# Nanobody edits against the bacillithiol system redox-active protein YtxJ

Target, YtxJ from Crocinitomicaceae (possibly one domain of the protein): MGLFSYGKSNSKKLDWIEISSIEELDQAIEKSMDEPSIFFKHSTRCSISSMALNRFESDWGEDCQGNLYFIDLIKNRDVSNALADKANVHHQSPQVIVLKSKERVFNASHSAISATEIFEKIN

Starting nanobody, numbered sequentially rather than by an antibody scheme: QVQLQESGGGLVQPGGSLRLSCAASGSIGSEYNMGWYRQAPGKQREPVAISFSDGTLEYAEPVKGRFTISRDNAQNKVYLQMNSLKPEDTAVYYCWLFDLDVEDESWGQGTQVTVSS

All structures and binding outcomes here are computed predictions, not measurements.

## Round 1: Asn33Lys

The starting design is the first reference, and its CDR1 residue Asn33 hydrogen-bonds to target Gln92. With lysine there, the binder's hold is predicted to loosen. The variant has no reliable placement on the target, perhaps because a long, charged side chain fits this site poorly.

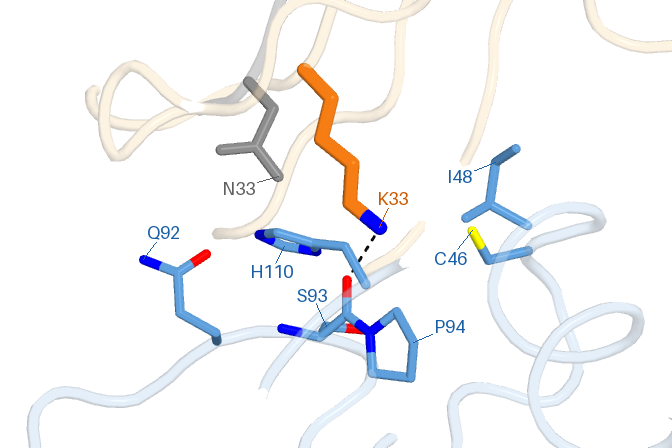
Asn33Lys near target Gln92, Ser93 and His110, with the old side chain gray, the new one orange and target residues blue. These views use one predicted model apiece and draw its polar contacts as dashes; the text follows the consensus of the predictions, so the two can differ.

## Round 2: Leu100Asn

Leu100, in CDR3, rests against target Gln92 and Ser93. The predicted result of asparagine is parity in affinity, so leucine stays. Asn100 makes a backbone hydrogen bond to target Arg77, and binder Tyr37 meets target Ser47, while binder Ser53 loses its bond to target Gln92. These changes may offset one another.

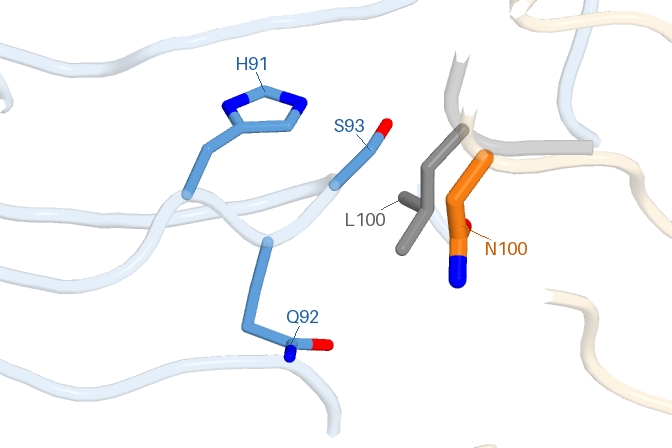
Leu100Asn with target His91, Gln92 and Ser93.

## Round 3: Ile50Thr

Ile50, in CDR2, only grazes target Ile48. The threonine variant's affinity probably stays level with the reference, and the edit is set aside. Thr50 is similarly marginal, and binder Glu103 gains contact with target Ser43. A smaller, more polar side chain seems to cost little here.

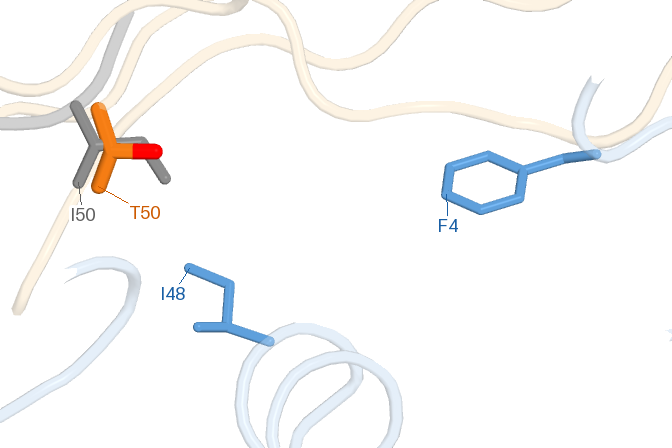
Ile50Thr with target Phe4 and Ile48.

## Round 4: Glu58Lys

Glu58, in CDR2, lies against target Leu3 and hydrogen-bonds to target Ser111. Reversing its charge with lysine is predicted to loosen the binder's hold, so glutamate stays. Lys58 merely brushes target Ser111 and Ala112. Its amine cannot accept hydrogen bonds as a carboxylate does, which may contribute alongside the lost packing.

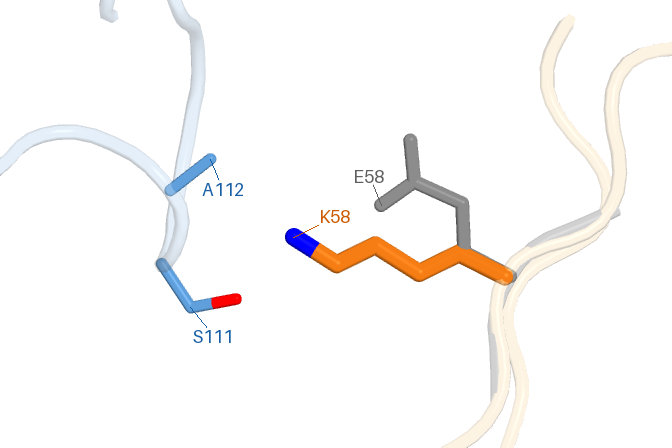
Glu58Lys with target Ser111 and Ala112, the old binder laid onto the new pose.

## Round 5: Tyr59His

Tyr59, in CDR2, makes glancing contact with target Gly2 and Leu3. Histidine gives parity in predicted affinity and is not adopted. His59 has no persistent target contact, although binder Pro47 now meets target Ile48. The tyrosine probably contributes little to the interface.

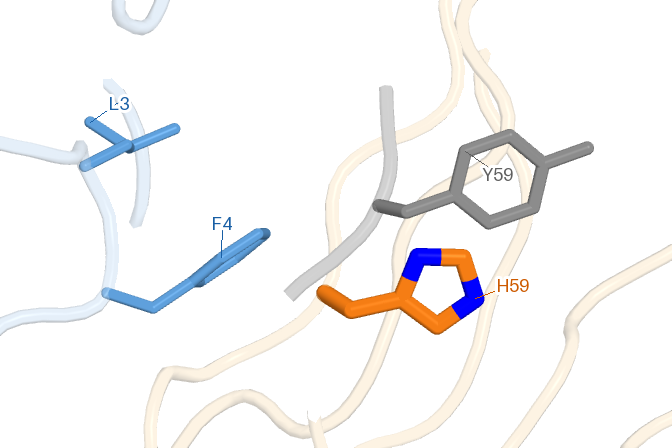
Tyr59His with target Leu3 and Phe4.

## Round 6: Tyr59Lys

Lysine replaces the same tyrosine at the fringe of target Gly2 and Leu3. This variant's affinity probably matches the reference, which is unchanged. Lys59 also finds no lasting partner, suggesting a peripheral position that tolerates charge.

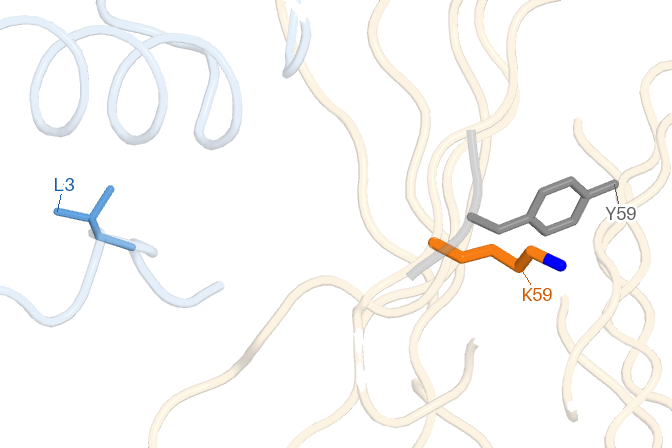
Tyr59Lys with target Leu3.

## Round 7: Glu103Leu

Glu103, in CDR3, hydrogen-bonds to target His91 and Ser93, lies against Leu73, and bonds through the backbone to Ser43. With leucine in its place, the predicted hold loosens sharply, and the edit is dropped. No dependable binding arrangement emerges. Leucine offers hydrophobic surface but no side-chain hydrogen bonds, which this site appears to need.

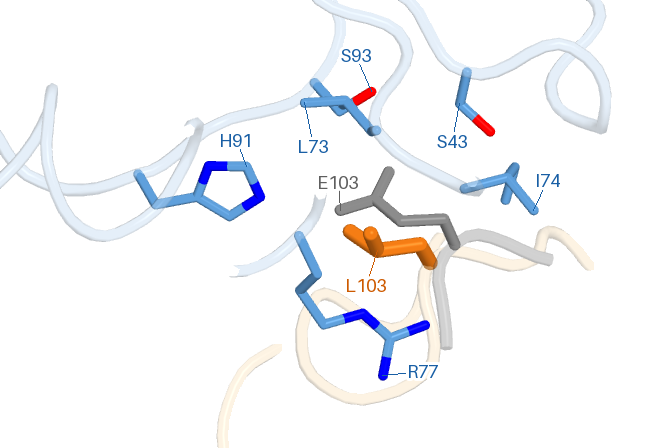
Glu103Leu with target Ser43, Leu73, His91 and Ser93.

## Round 8: Glu103Trp

Tryptophan replaces the same glutamate, the partner of target Ser43, Leu73, His91 and Ser93. The prediction is a large loss of affinity, so the reference stands. The complex is again uncertain. The bulky indole cannot reproduce the carboxylate's bonds and may crowd the site.

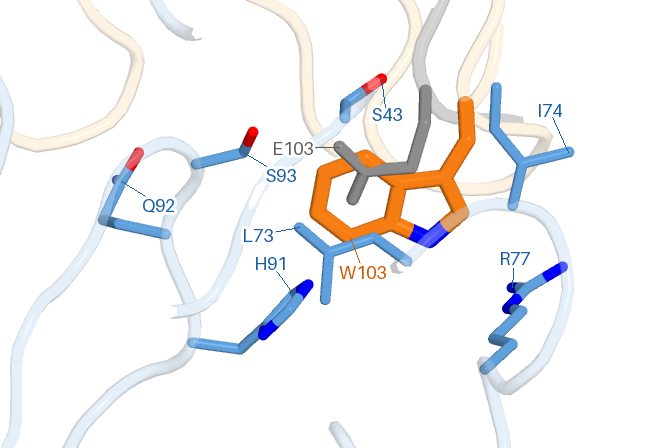
Glu103Trp with target Leu73, Arg77, His91 and Ser93.

## Round 9: Glu103Arg

Arginine puts a positive charge where Glu103 bonds to target His91 and Ser93. Affinity probably sinks below the reference, and glutamate is retained. This variant also lacks a trustworthy placement. Together, the substitutions suggest a need for a hydrogen-bond acceptor, plausibly a negative one given the nearby target Arg77.

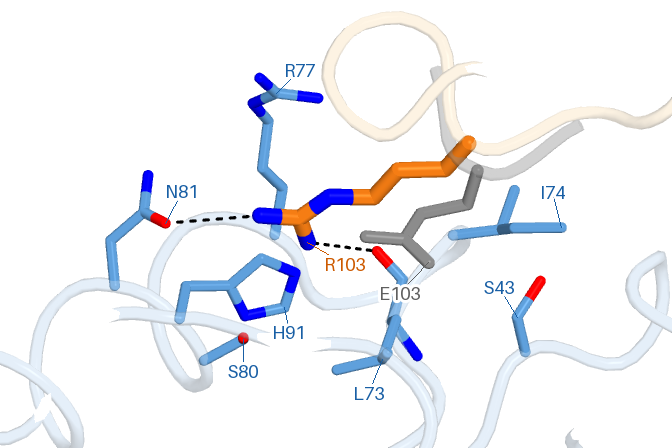
Glu103Arg with target Leu73, Arg77 and His91.

## Round 10: Phe98Tyr

Phe98, in CDR3, sits against target Cys46 and Ser93. Provided tyrosine is present, the hold is predicted to tighten, and this variant becomes the reference. Tyr98 keeps both contacts and hydrogen-bonds to target Ser43, so the added hydroxyl likely supplies a polar link without sacrificing ring packing. Binder Tyr37 gains contact with target Ser47, while binder Glu103 meets target Ile74 but loses its bond to Ser93.

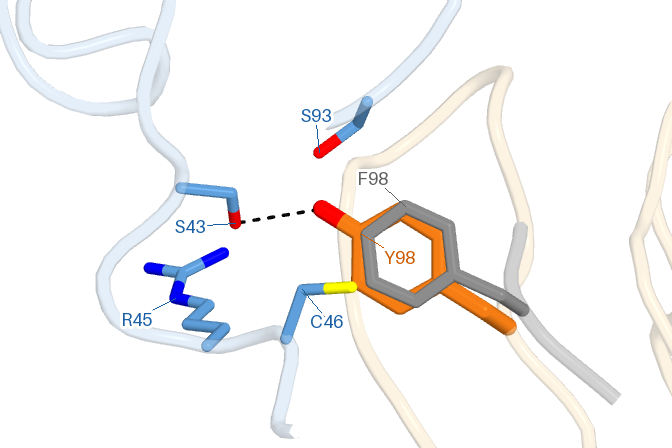
Phe98Tyr with target Ser43, Cys46 and Ser93.

## Round 11: Asn33Pro

In the current reference, Asn33 only skims target Gln92, Ser93 and His110. Proline yields a large gain in predicted affinity and joins Tyr98 in the new reference.

Pro33 settles against target His110. Hydrogen bonds form from binder Tyr37 to target Ser47 and from binder Glu58 to the backbone of target Leu3, and binder Glu103 gains a backbone bond to target Arg45. Binder Glu58 and Asp101 lose their bonds to target Ser111 and Arg77, respectively. Proline may both supply a compact packing surface and restrain CDR1, reseating the wider interface.

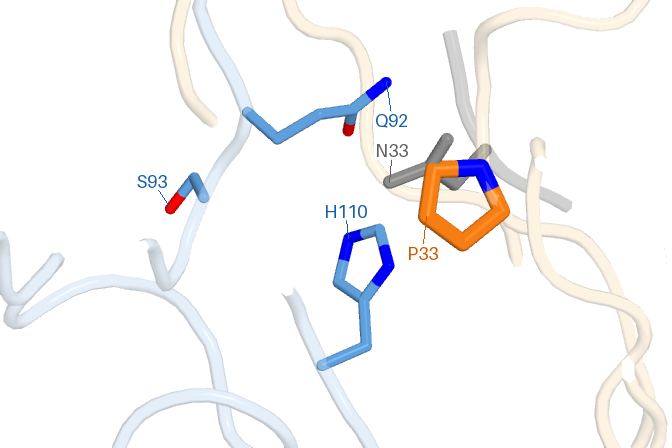
Asn33Pro with target Gln92, Ser93 and His110.

## Round 12: Asp104Glu

Asp104, in CDR3, lies alongside target Arg45. The glutamate variant's affinity probably falls below the reference, so aspartate stays. Glu104 forms a salt bridge with Arg45, but binder Glu103 loses its backbone hydrogen bond to that arginine. The longer side chain may gain its ion pair at the expense of loop positioning.

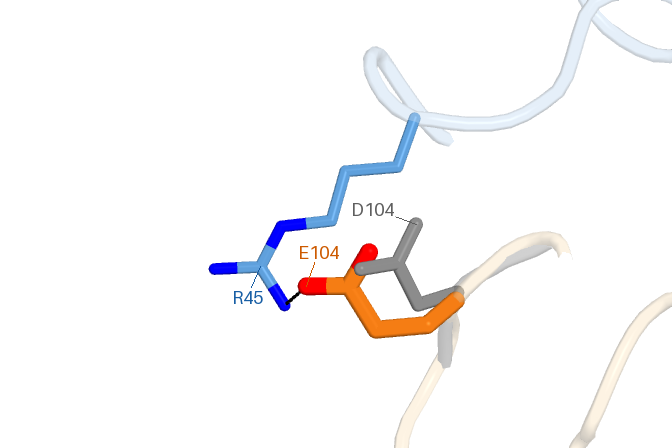
Asp104Glu with target Arg45.

## Round 13: Glu31Asp

Glu31, in CDR1, makes only light contact with target Gln92 in this reference. With the shorter aspartate, the hold is expected to stay about the same, and the edit is not kept. Asp31 hydrogen-bonds to target His90, a bond that may offer little advantage over bonding to water.

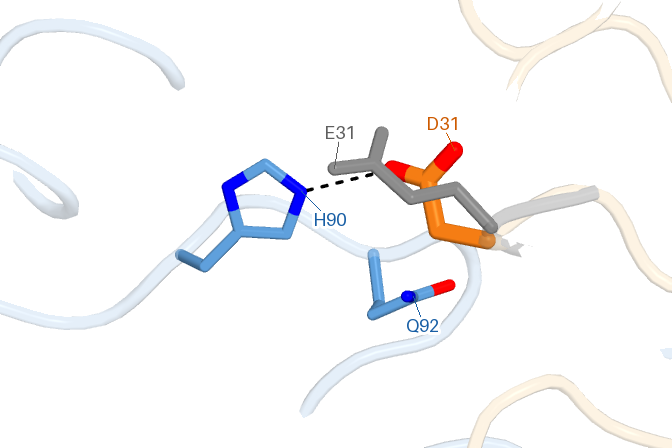
Glu31Asp with target His90 and Gln92.

## Round 14: Tyr59Trp

Tyr59 now sits at the edge of target Phe4. Tryptophan gives predicted parity in affinity, leaving the reference unchanged. Trp59 contacts Phe4 just as faintly. As with histidine and lysine, the position seems too peripheral for side-chain chemistry to matter much.

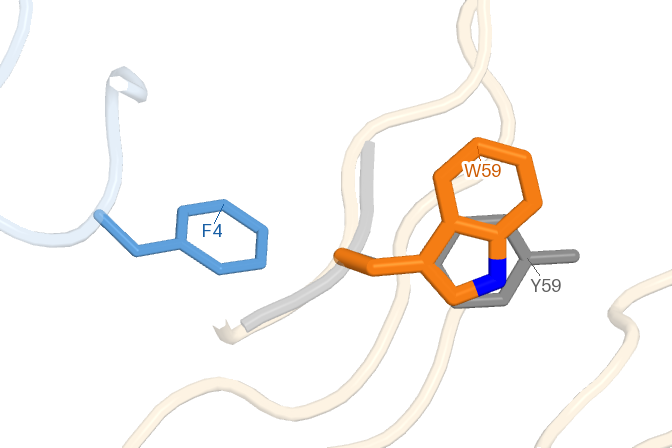
Tyr59Trp with target Phe4.

## Round 15: Tyr98His

Tyr98 hydrogen-bonds to target Ser43 and rests against Cys46 and Ser93. The histidine variant's affinity probably sinks far below the reference, so tyrosine stays.

His98 preserves the packing but not the bond, presumably because it is too short. Binder Pro33 and Leu100 lose contact with target His110 and Gln92, respectively, and binder Glu103 loses its backbone bond to target Arg45. New bonds from binder Glu58 to target Ser111 and binder Glu103 to target Ser43 apparently fail to compensate.

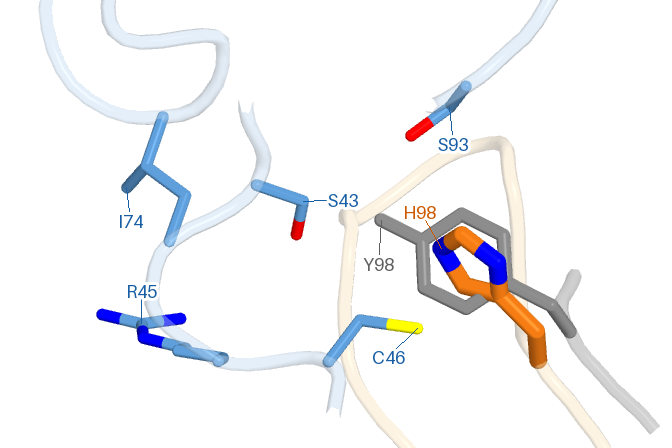
Tyr98His with target Ser43, Cys46 and Ser93.

## Round 16: Thr56Arg

Thr56, in CDR2, scarcely reaches target Ser111. Provided arginine is present, the modelled hold tightens, and the variant becomes the reference. Arg56 lies against target Ala112. No salt bridge appears, so the benefit may come from the side chain's reach rather than its charge.

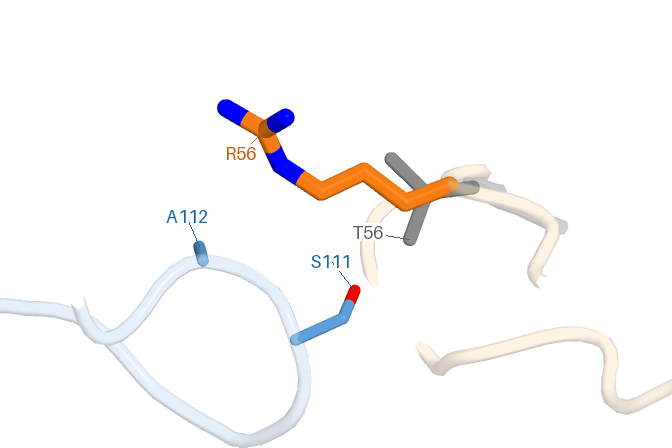
Thr56Arg with target Ser111 and Ala112.

## Round 17: Val102Tyr

Val102, in CDR3, brushes target Arg45 and Arg77. The prediction for tyrosine is parity in affinity, and valine stays. Tyr102 engages neither arginine more closely, suggesting that the extra bulk lies mostly outside the interface.

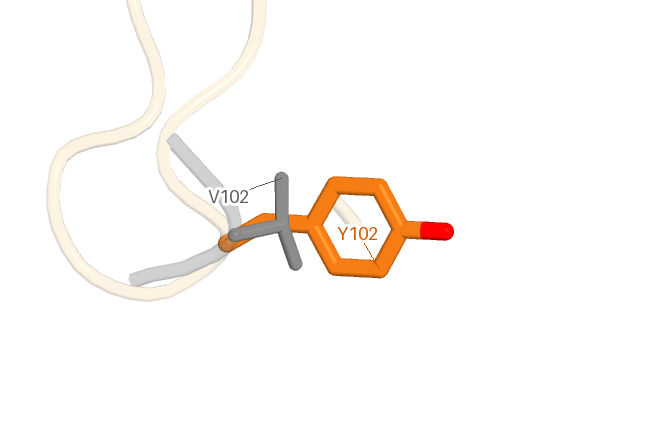
Val102Tyr, with no target residue close enough to be drawn.

## Round 18: Pro33Val

Pro33 rests against target His110. The valine variant's affinity probably drops far below the reference, so proline is retained. The binder can no longer be placed reliably. Valine is similarly small and nonpolar, which suggests that proline's ring shape or backbone restraint is what matters, consistent with the earlier results for lysine and asparagine.

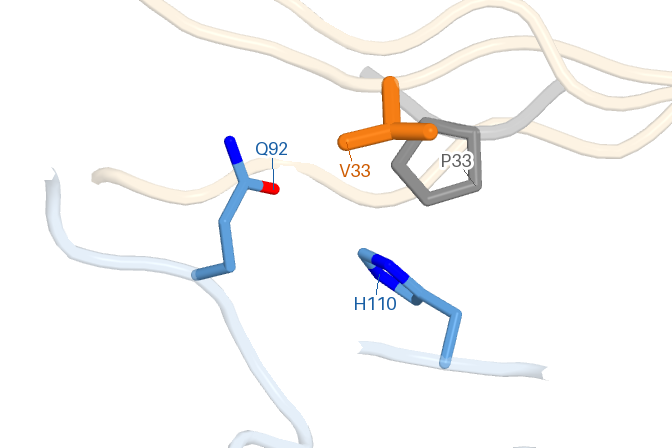
Pro33Val with target Gln92 and His110.

## Final design: Asn33Pro + Thr56Arg + Phe98Tyr

The best design has a confidently modelled interface and is predicted to bind far better than the start.

Final sequence: QVQLQESGGGLVQPGGSLRLSCAASGSIGSEYPMGWYRQAPGKQREPVAISFSDGRLEYAEPVKGRFTISRDNAQNKVYLQMNSLKPEDTAVYYCWLYDLDVEDESWGQGTQVTVSS

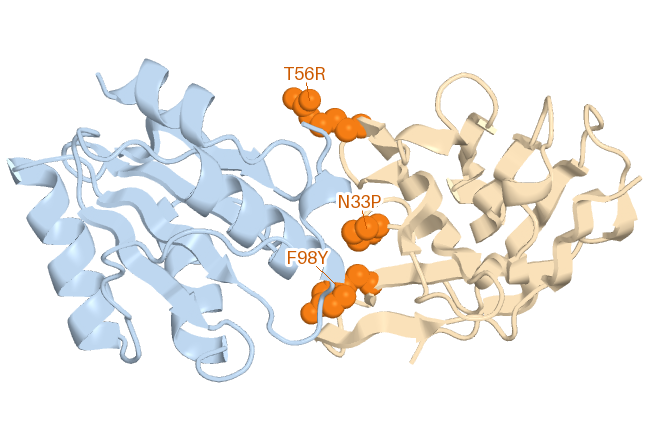
The final complex, with the target pale blue, the binder pale orange and side chains that differ from the start as orange spheres.

## What the target favors

The predictions favor a binder with proline at 33 against target His110, tyrosine at 98 reaching target Ser43 across Cys46 and Ser93, and glutamate at 103 bonding to target His91 and Ser93. They also favor arginine at 56 beside target Ala112, glutamate at 58 by target Leu3, and the short aspartate at 104 beside target Arg45.

In the final model, binder Pro47, Ile50, Phe52 and Trp96 cover a hydrophobic target surface formed by Phe4, Ile48 and Met51, while binder Tyr37 and Glu105 hydrogen-bond to target Ser47. Of these positions only 50 is varied, so the importance of the others is untested. Binder positions 31, 50, 59, 100 and 102 tolerate the substitutions tried without predicted gain.

The predictions argue against lysine or valine at 33, lysine at 58, histidine at 98, and hydrophobic or positive side chains at 103. They also disfavor glutamate at 104, whose new salt bridge comes with the loss of a neighboring backbone hydrogen bond.